Mutating a minibinder against a Ruegeria Xre-like antitoxin

The target is the antitoxin Xre-like helix-turn-helix domain-containing protein from Ruegeria, possibly a single domain of it.

Target sequence: MSYSVRTIVILNDIKPGKFKDLEQARIDLGLTVKDLADLLQVSEATVYRAKKAPNKKLTPLESLLLGHLRENYLRPLSLA

Starting binder sequence: SAEELIEEAEELEEELAEEMEEVDEESEEGKKRLKQLLKMYAQLGLAIRMFKLRRTPGNRRVLRNSINKARRVLQ

This is the structural model for those sequences.
């Protein structure tokens, strides 16, 4: 996934999530830390560092990812 | 086949990126269009990665749905 700077500016009104929410989504989906790192296109080390700061605000892109994960993968599973 | 579905999705992902580069982001209509395209691009990209990670019937359905939505947005 690749995003331009101008496209990222358009996302500036997305309500930011917190890393703990993304980590909970990872756990709920049964994904490994490596899986999450691959989805975010970062290293596993980056994810492990972020786990030590659970209240850190997500970037707009990470917040969009969290929303998509919840809407498309968690909501149908938990409601069905 | 799974490989054919992934190829179809990746072609659409590129078409979305190309469409996004052509939008006039300075107009209000352009900003709305770019936001719509970006959300679809991110959703499609996520669906591709999830299907590559786990080739489940559920992940296949999400990927197919994301493809169908992307085609409608590009019309």

Every structure and every statement about binding here comes from computation, and none from experiment.

The first mutant changes the starting binder's second helix, with L to E at position 38 and Q to Y at position 43. L38 rests against target Y3, T7 and L11, and Q43 against target H68. Predicted binding is weaker, so the starting design remains the current lead. The mutant cannot be placed reliably on the target. A charge in the largely nonpolar surroundings of position 38 is a plausible cause, though the two mutations are not separated.

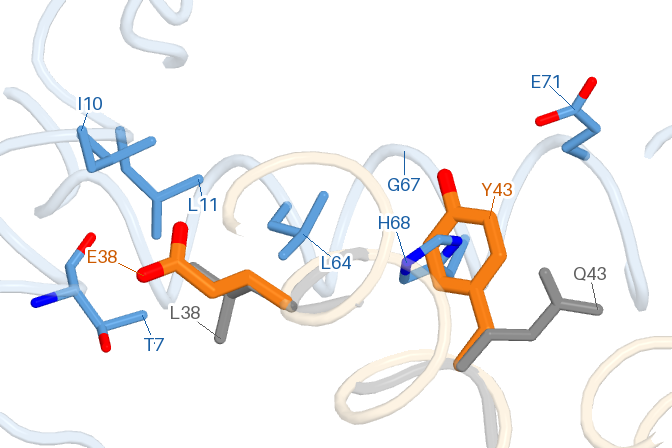
L to E at 38 and Q to Y at 43, overlaid on the lead's pose, with old side chains gray, new ones orange and target residues, including T7, L11 and H68, blue. Each close-up shows one of several predicted models, with close polar atoms joined by dashes; only those that persist from model to model count as bonds in the text.

Next come L to Y at position 34 and R to Y at position 54. L34, in the second helix, contacts target I10. R54, in the following loop, hydrogen-bonds to the backbone of target G30 and forms a salt bridge with target D35. The pair ranks worse, and its binding mode is uncertain. Tyrosine may be too bulky at 34, or a poor substitute for arginine's long polar reach at 54.

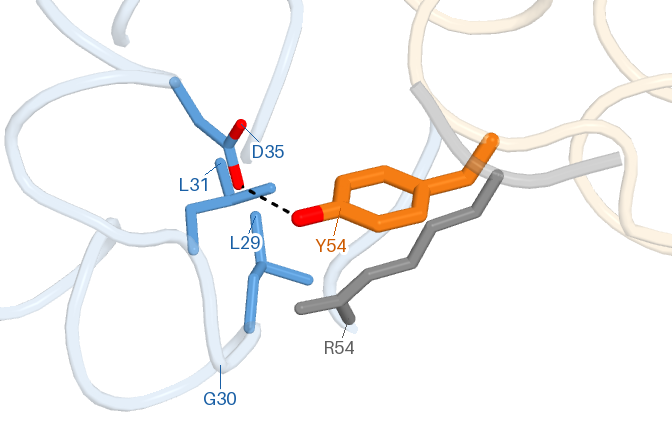
R to Y at 54, with target L29, G30, L31 and D35.

L to Q at position 34 is combined with L to F at position 38. Between them, these leucines cover target Y3, T7, I10 and L11. Predicted affinity falls. No dependable complex emerges, but a polar amide and a rigid ring may both fit this patch less well than leucine does.

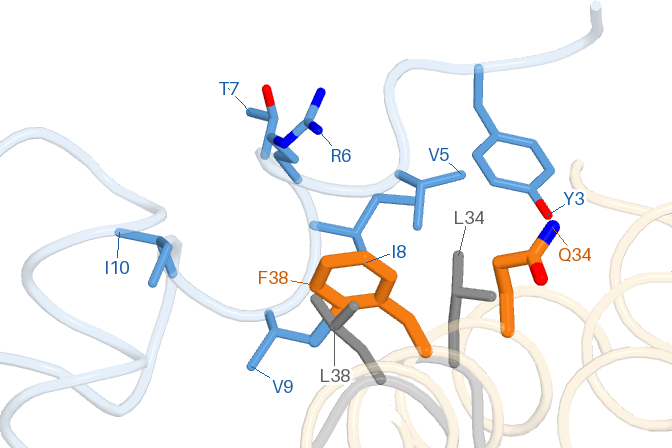
L to Q at 34 and L to F at 38, near target Y3, T7 and I10.

Another mutant carries L to D at position 38 and R to F at position 54, replacing the leucine beside target Y3, T7 and L11 and the arginine that reaches target G30 and D35. The combination is predicted to be strongly deleterious, and the new contacts are unresolved. Aspartate would be costly to bury at 38, and a phenylalanine side chain cannot supply arginine's hydrogen bonds.

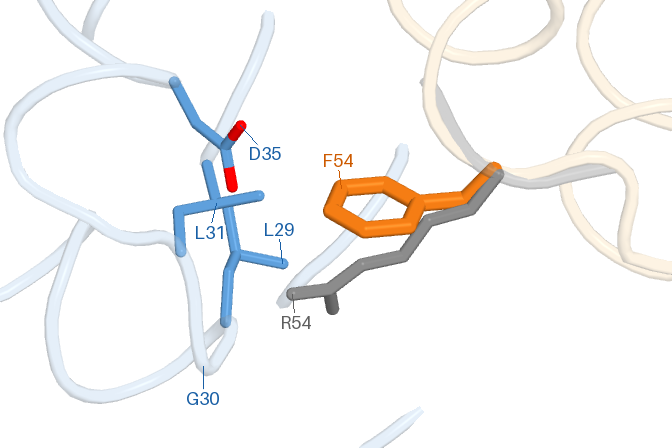
R to F at 54, overlaid on the lead's pose beside target L29, G30, L31 and D35.

K to Y at position 35 comes with V to F at position 62. K35, in the second helix, lies along target I10 and pairs with target D13, while V62, in the third helix, touches target Y73. This mutant ranks worse. With its placement in doubt, crowding by one or both new rings is only a guess.

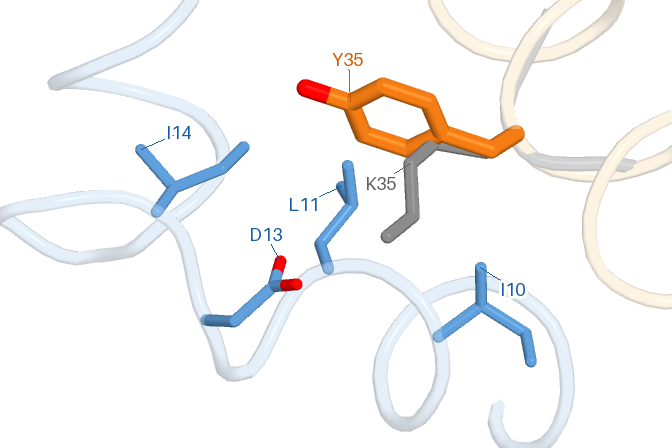
K to Y at 35, overlaid on the lead's pose near target I10, L11, D13 and I14.

The next mutations are E to K at position 21, in the first helix, and E to L at position 25, in the loop after it. E21 only grazes target R6, whereas E25 lies against that arginine and forms a salt bridge with it. Predicted binding is much weaker, with no trustworthy pose. Removing two acids and adding a lysine probably makes this region less welcoming to the positive R6.

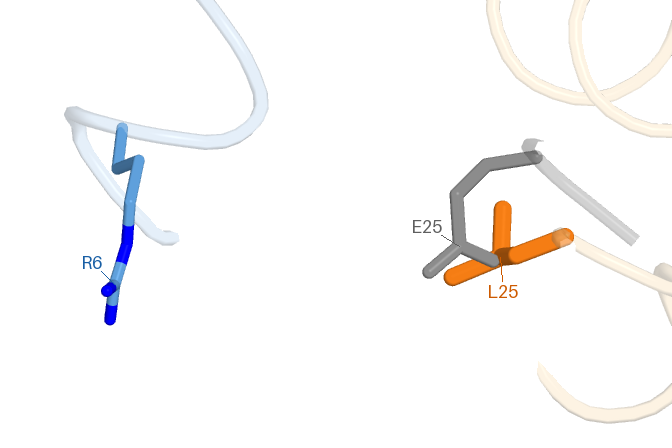
E to L at 25, with target R6.

E to D at position 25 is paired with A to D at position 42. E25 is the partner of target R6, and A42, in the second helix, sits against target L64. Predicted affinity falls sharply, and the model does not settle on an arrangement. Position 25 keeps its charge, so suspicion falls more on the new carboxylate facing a target leucine.

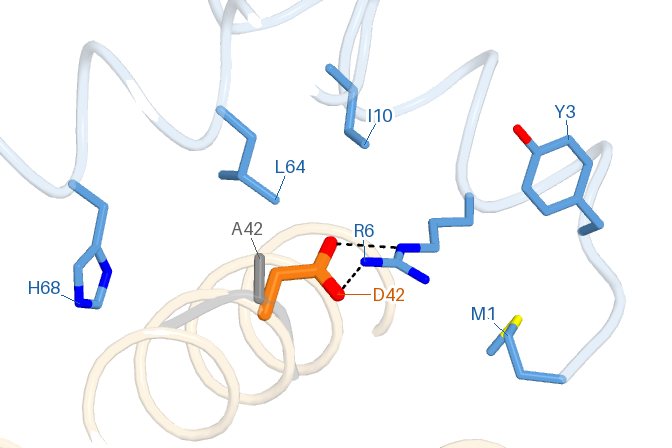
A to D at 42, with target residues including M1, Y3, L64 and H68.

Two valines change together, V to L at position 23 and V to L at position 62. Loop residue V23 makes a backbone hydrogen bond to target R6, and V62 contacts target Y73. The mutant ranks far worse. There are no reliable contacts to explain so large a loss from such mild changes, although valine's compact shape may matter at either site.

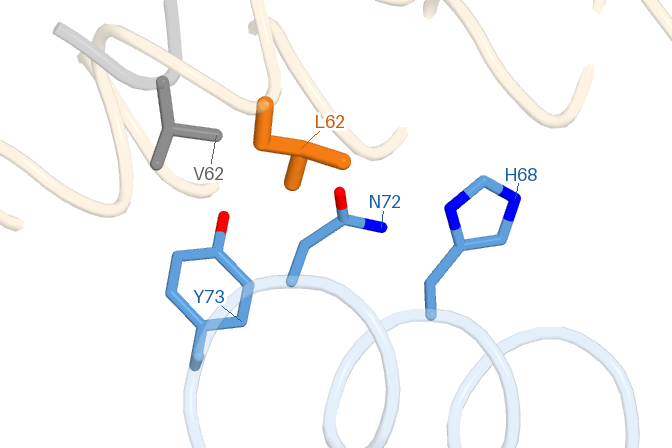
V to L at 62, beside target H68, N72 and Y73.

K to I at position 31 and L to S at position 53 lie toward opposite ends of the second helix. K31 hardly reaches target I10, while L53 leans on target D35 and L39. Predicted binding is far weaker, and the docking is uncertain. Serine may leave that part of the target uncovered, but an effect of the isoleucine cannot be excluded.

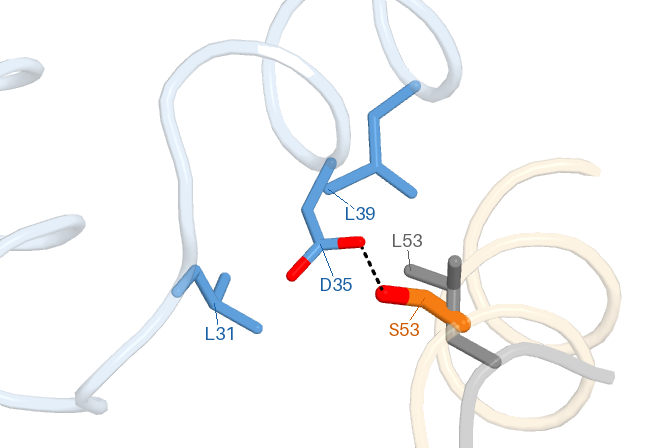
L to S at 53, with target L31, D35 and L39.

The next mutant has M to Y at position 20 and K to V at position 35. M20, in the first helix, hydrogen-bonds through its backbone to target R6, and K35 contacts target I10 and D13. The pair is predicted to be neutral and is not carried forward. Y20 keeps the backbone bond and adds packing against R6, while V35 keeps the I10 contact without the D13 salt bridge. Either that bridge contributes little, or the tyrosine offsets its loss.

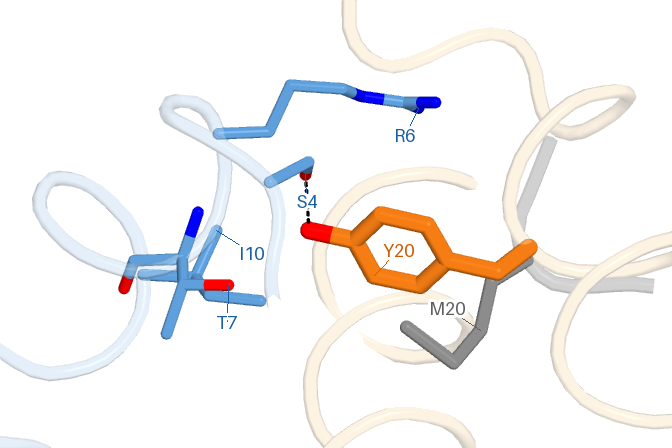
M to Y at 20, with target S4, R6, T7 and I10.

L to K at position 38 is tried with Q to Y at position 43. In the current lead, L38 meets target Y3, T7 and L11, and Q43 meets target H68. Predicted affinity falls, and the complex is poorly defined. Mutants with either charge at 38 have now lost ground, which suggests a need for a nonpolar side chain, although each carries a second mutation.

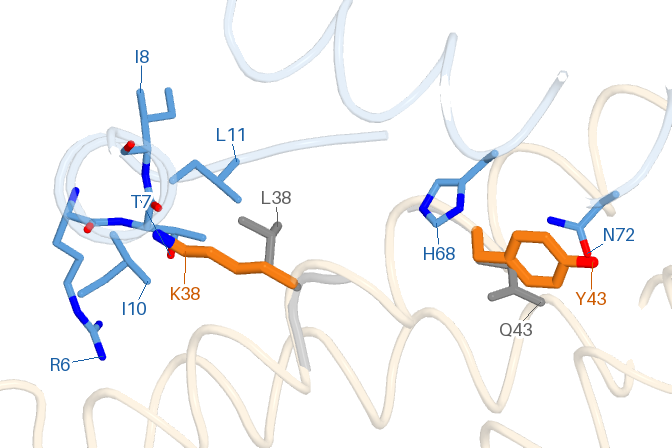
L to K at 38 and Q to Y at 43, overlaid on the lead's pose near target T7, I10, L11 and H68.

E to Y at position 25 accompanies Q to Y at position 43, replacing the acid paired with target R6 and the glutamine against target H68. The result ranks worse. Its contacts cannot be read with confidence, but loss of the negative charge beside R6 would fit both this mutant and the earlier one with leucine at 25.

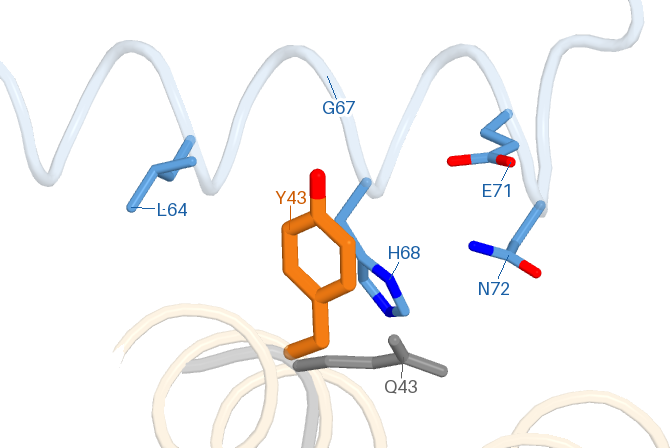
Q to Y at 43, with target residues including L64, H68 and N72.

E to Y at position 21 comes with M to L at position 50. E21 has only a glancing contact with target R6, while M50, in the second helix, touches both target L39 and Y73. Together they are predicted to be strongly deleterious, leaving no credible pose. Branched leucine may fail to span the two target residues as flexible methionine does, or the lost charge at 21 may matter.

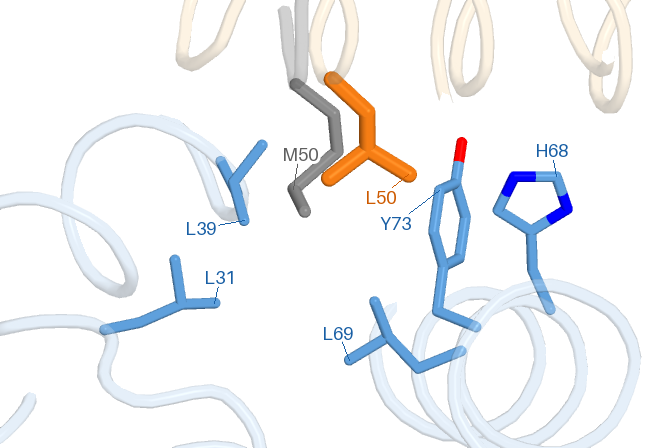
M to L at 50, with target residues including L39, L69 and Y73.

The next pair is E to D at position 25 and K to I at position 39. E25 forms the salt bridge with target R6, and binder K39, in the second helix, makes a backbone hydrogen bond to target H68. Predicted binding is much stronger, and this mutant becomes the current lead, with both mutations carried forward.

D25 keeps the packing and salt bridge with R6, while I39 now lies against target L64 in place of the H68 bond. Elsewhere, binder L38 gains contact with target I10, binder R49 hydrogen-bonds to the backbone of target D38, and binder N59 reaches target Y73. Binder R54 loses its salt bridge with target D35. A nonpolar isoleucine against L64 plausibly seats the helix better, but neither mutation is tested alone. Since aspartate is acceptable at 25 here, the aspartate at 42 looks more responsible for that earlier pair's loss.

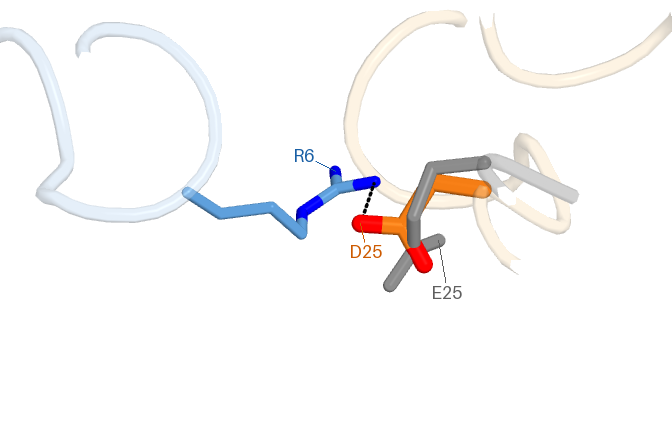
E to D at 25, with target R6.

On this lead, Q to Y at position 43 is combined with A to D at position 47, a helical turn away. Q43 contacts target H68, and A47 only brushes target Y73. Predicted affinity rises, and both mutations join the current lead. Y43 covers target L64 as well as H68. D47 lies against H68 and hydrogen-bonds to both H68 and Y73, while binder L53 loses contact with target L39.

Histidine and tyrosine can both donate hydrogen bonds to a carboxylate, which probably explains why an acid suits this spot. The broader ring at 43 may help too, and the credit cannot be divided. The earlier losses involving Y43 may have come from its partner mutations, or from the different background.

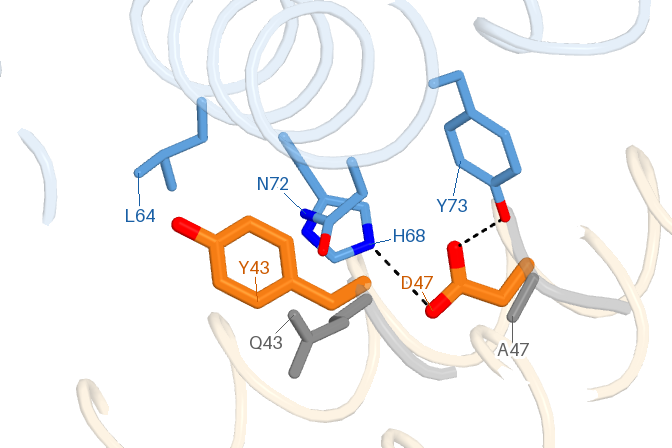
Q to Y at 43 and A to D at 47, with target L64, H68, N72 and Y73.

K to G at position 35 is paired with L to I at position 46. K35 still contacts target I10 and D13, and L46, also in the second helix, nestles among target L39, L65, H68 and L69. The mutant ranks far worse than the current lead. G35 scarcely reaches I10 and has no salt bridge, and I46 retains only L65 and H68. Thinner packing at both sites is the likely cause, and glycine may also destabilize the helix.

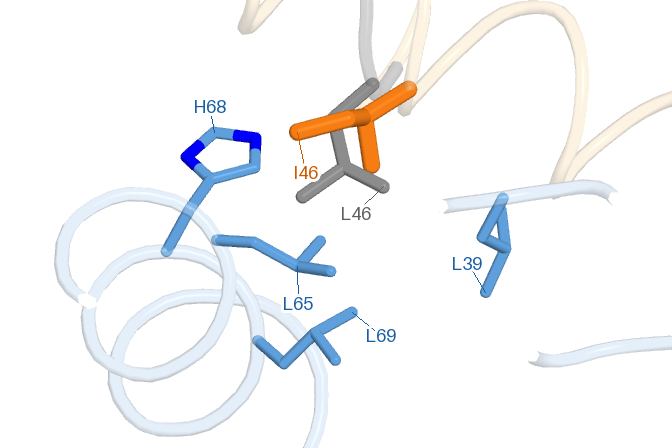
L to I at 46, with target L39, L65, H68 and L69.

Next are M to Q at position 50 and N to L at position 59. M50 spans target L39 and Y73, and N59, in the third helix, also touches Y73. Predicted affinity falls steeply, and the binder's position becomes uncertain. Glutamine has roughly methionine's length but may be too polar for this site. The part played by the leucine at 59 is unknown.

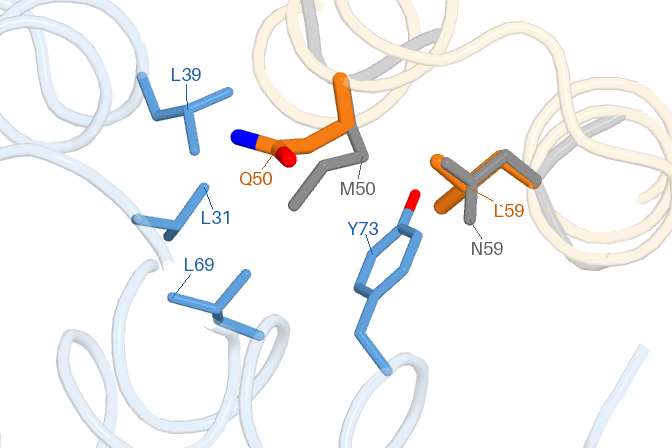
M to Q at 50 and N to L at 59, overlaid on the lead's pose near target L31, L39, L69 and Y73.

A to V at position 42 comes with L to A at position 46. In the current lead, A42 only skims target Y3, L61 and L65, while L46 contacts target L39, L65, H68 and L69. Predicted binding is weaker. V42 picks up target M1 and Y3, but A46 keeps only faint contact with L39, L65 and H68. Binder L38 gains target L61, and binder R49 trades a hydrogen bond to the backbone of target L39 for one to target Q41. The added contacts apparently do not compensate for the space left at 46.

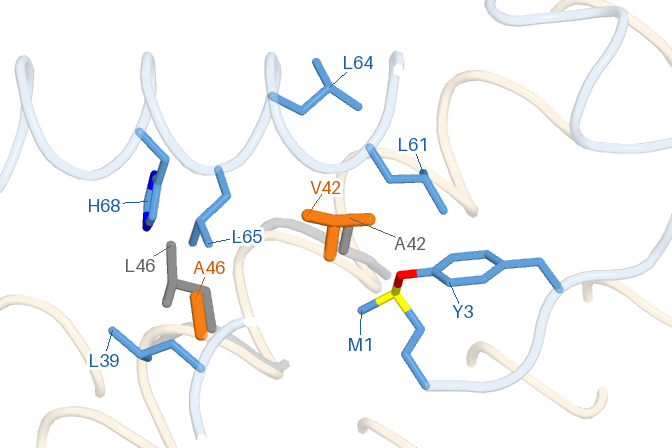
A to V at 42 and L to A at 46, with target residues including M1, Y3, L39, L65 and H68.

A to Q at position 17 is combined with Y to W at position 43. A17, in the first helix, has no consistent contact with the target, and Y43 lies over target L64 and H68. Predicted affinity is essentially unchanged, so the current lead stays. Q17 also makes no lasting contact, and W43 touches the same residues as tyrosine. The larger ring seems to fit without adding anything.

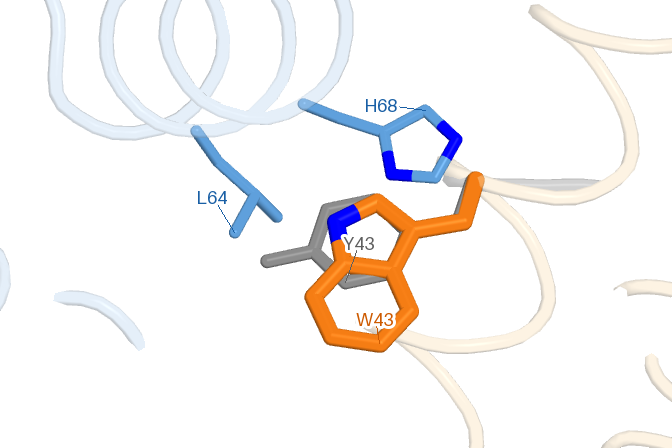
Y to W at 43, with target L64 and H68.

The best design overall carries E to D at position 25, K to I at position 39, Q to Y at position 43 and A to D at position 47. It ranks far better than the starting binder, and its interface is predicted with confidence.

Final binder sequence: SAEELIEEAEELEEELAEEMEEVDDESEEGKKRLKQLLIMYAYLGLDIRMFKLRRTPGNRRVLRNSINKARRVLQ

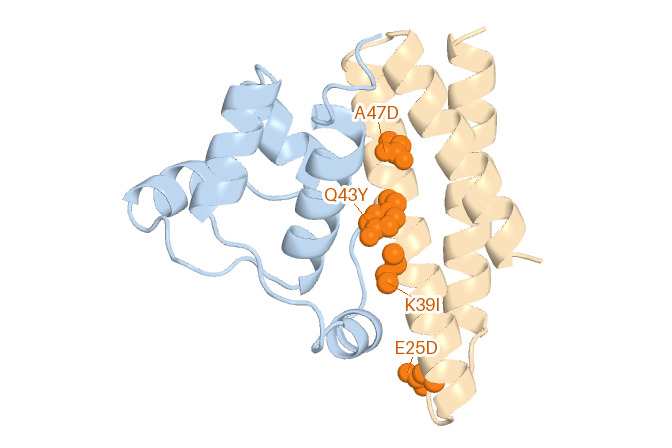
The whole final complex, with the target pale blue, the binder pale orange and the side chains that differ from the start as orange spheres.

The predictions favor a binder whose second helix presents a mostly nonpolar face to this target. Binder L34 and L38 cover the patch around target T7, I10 and L11, and binder I39 meets target L64. An aromatic residue at 43, either tyrosine or tryptophan, covers target L64 and H68. Leucine at 46 fills the space among target L39, L65, H68 and L69, and methionine at 50 links target L39 and Y73. Around that face, the favored polar groups are an acid at 25 for target R6, an aspartate at 47 for target H68 and Y73, and arginines at 49 and 54 that hydrogen-bond to the target backbone. The salt bridges to target D13 and D35 appear more expendable.

The predictions argue against a charge or a bulky ring at 38, an acid at 42, glycine at 35 and removal of the acid at 25. They also disfavor shrinking or reshaping binder L46, replacing M50 with leucine or glutamine, and enlarging V62. Every mutant changes two positions at once, so each of these single-position preferences remains an inference.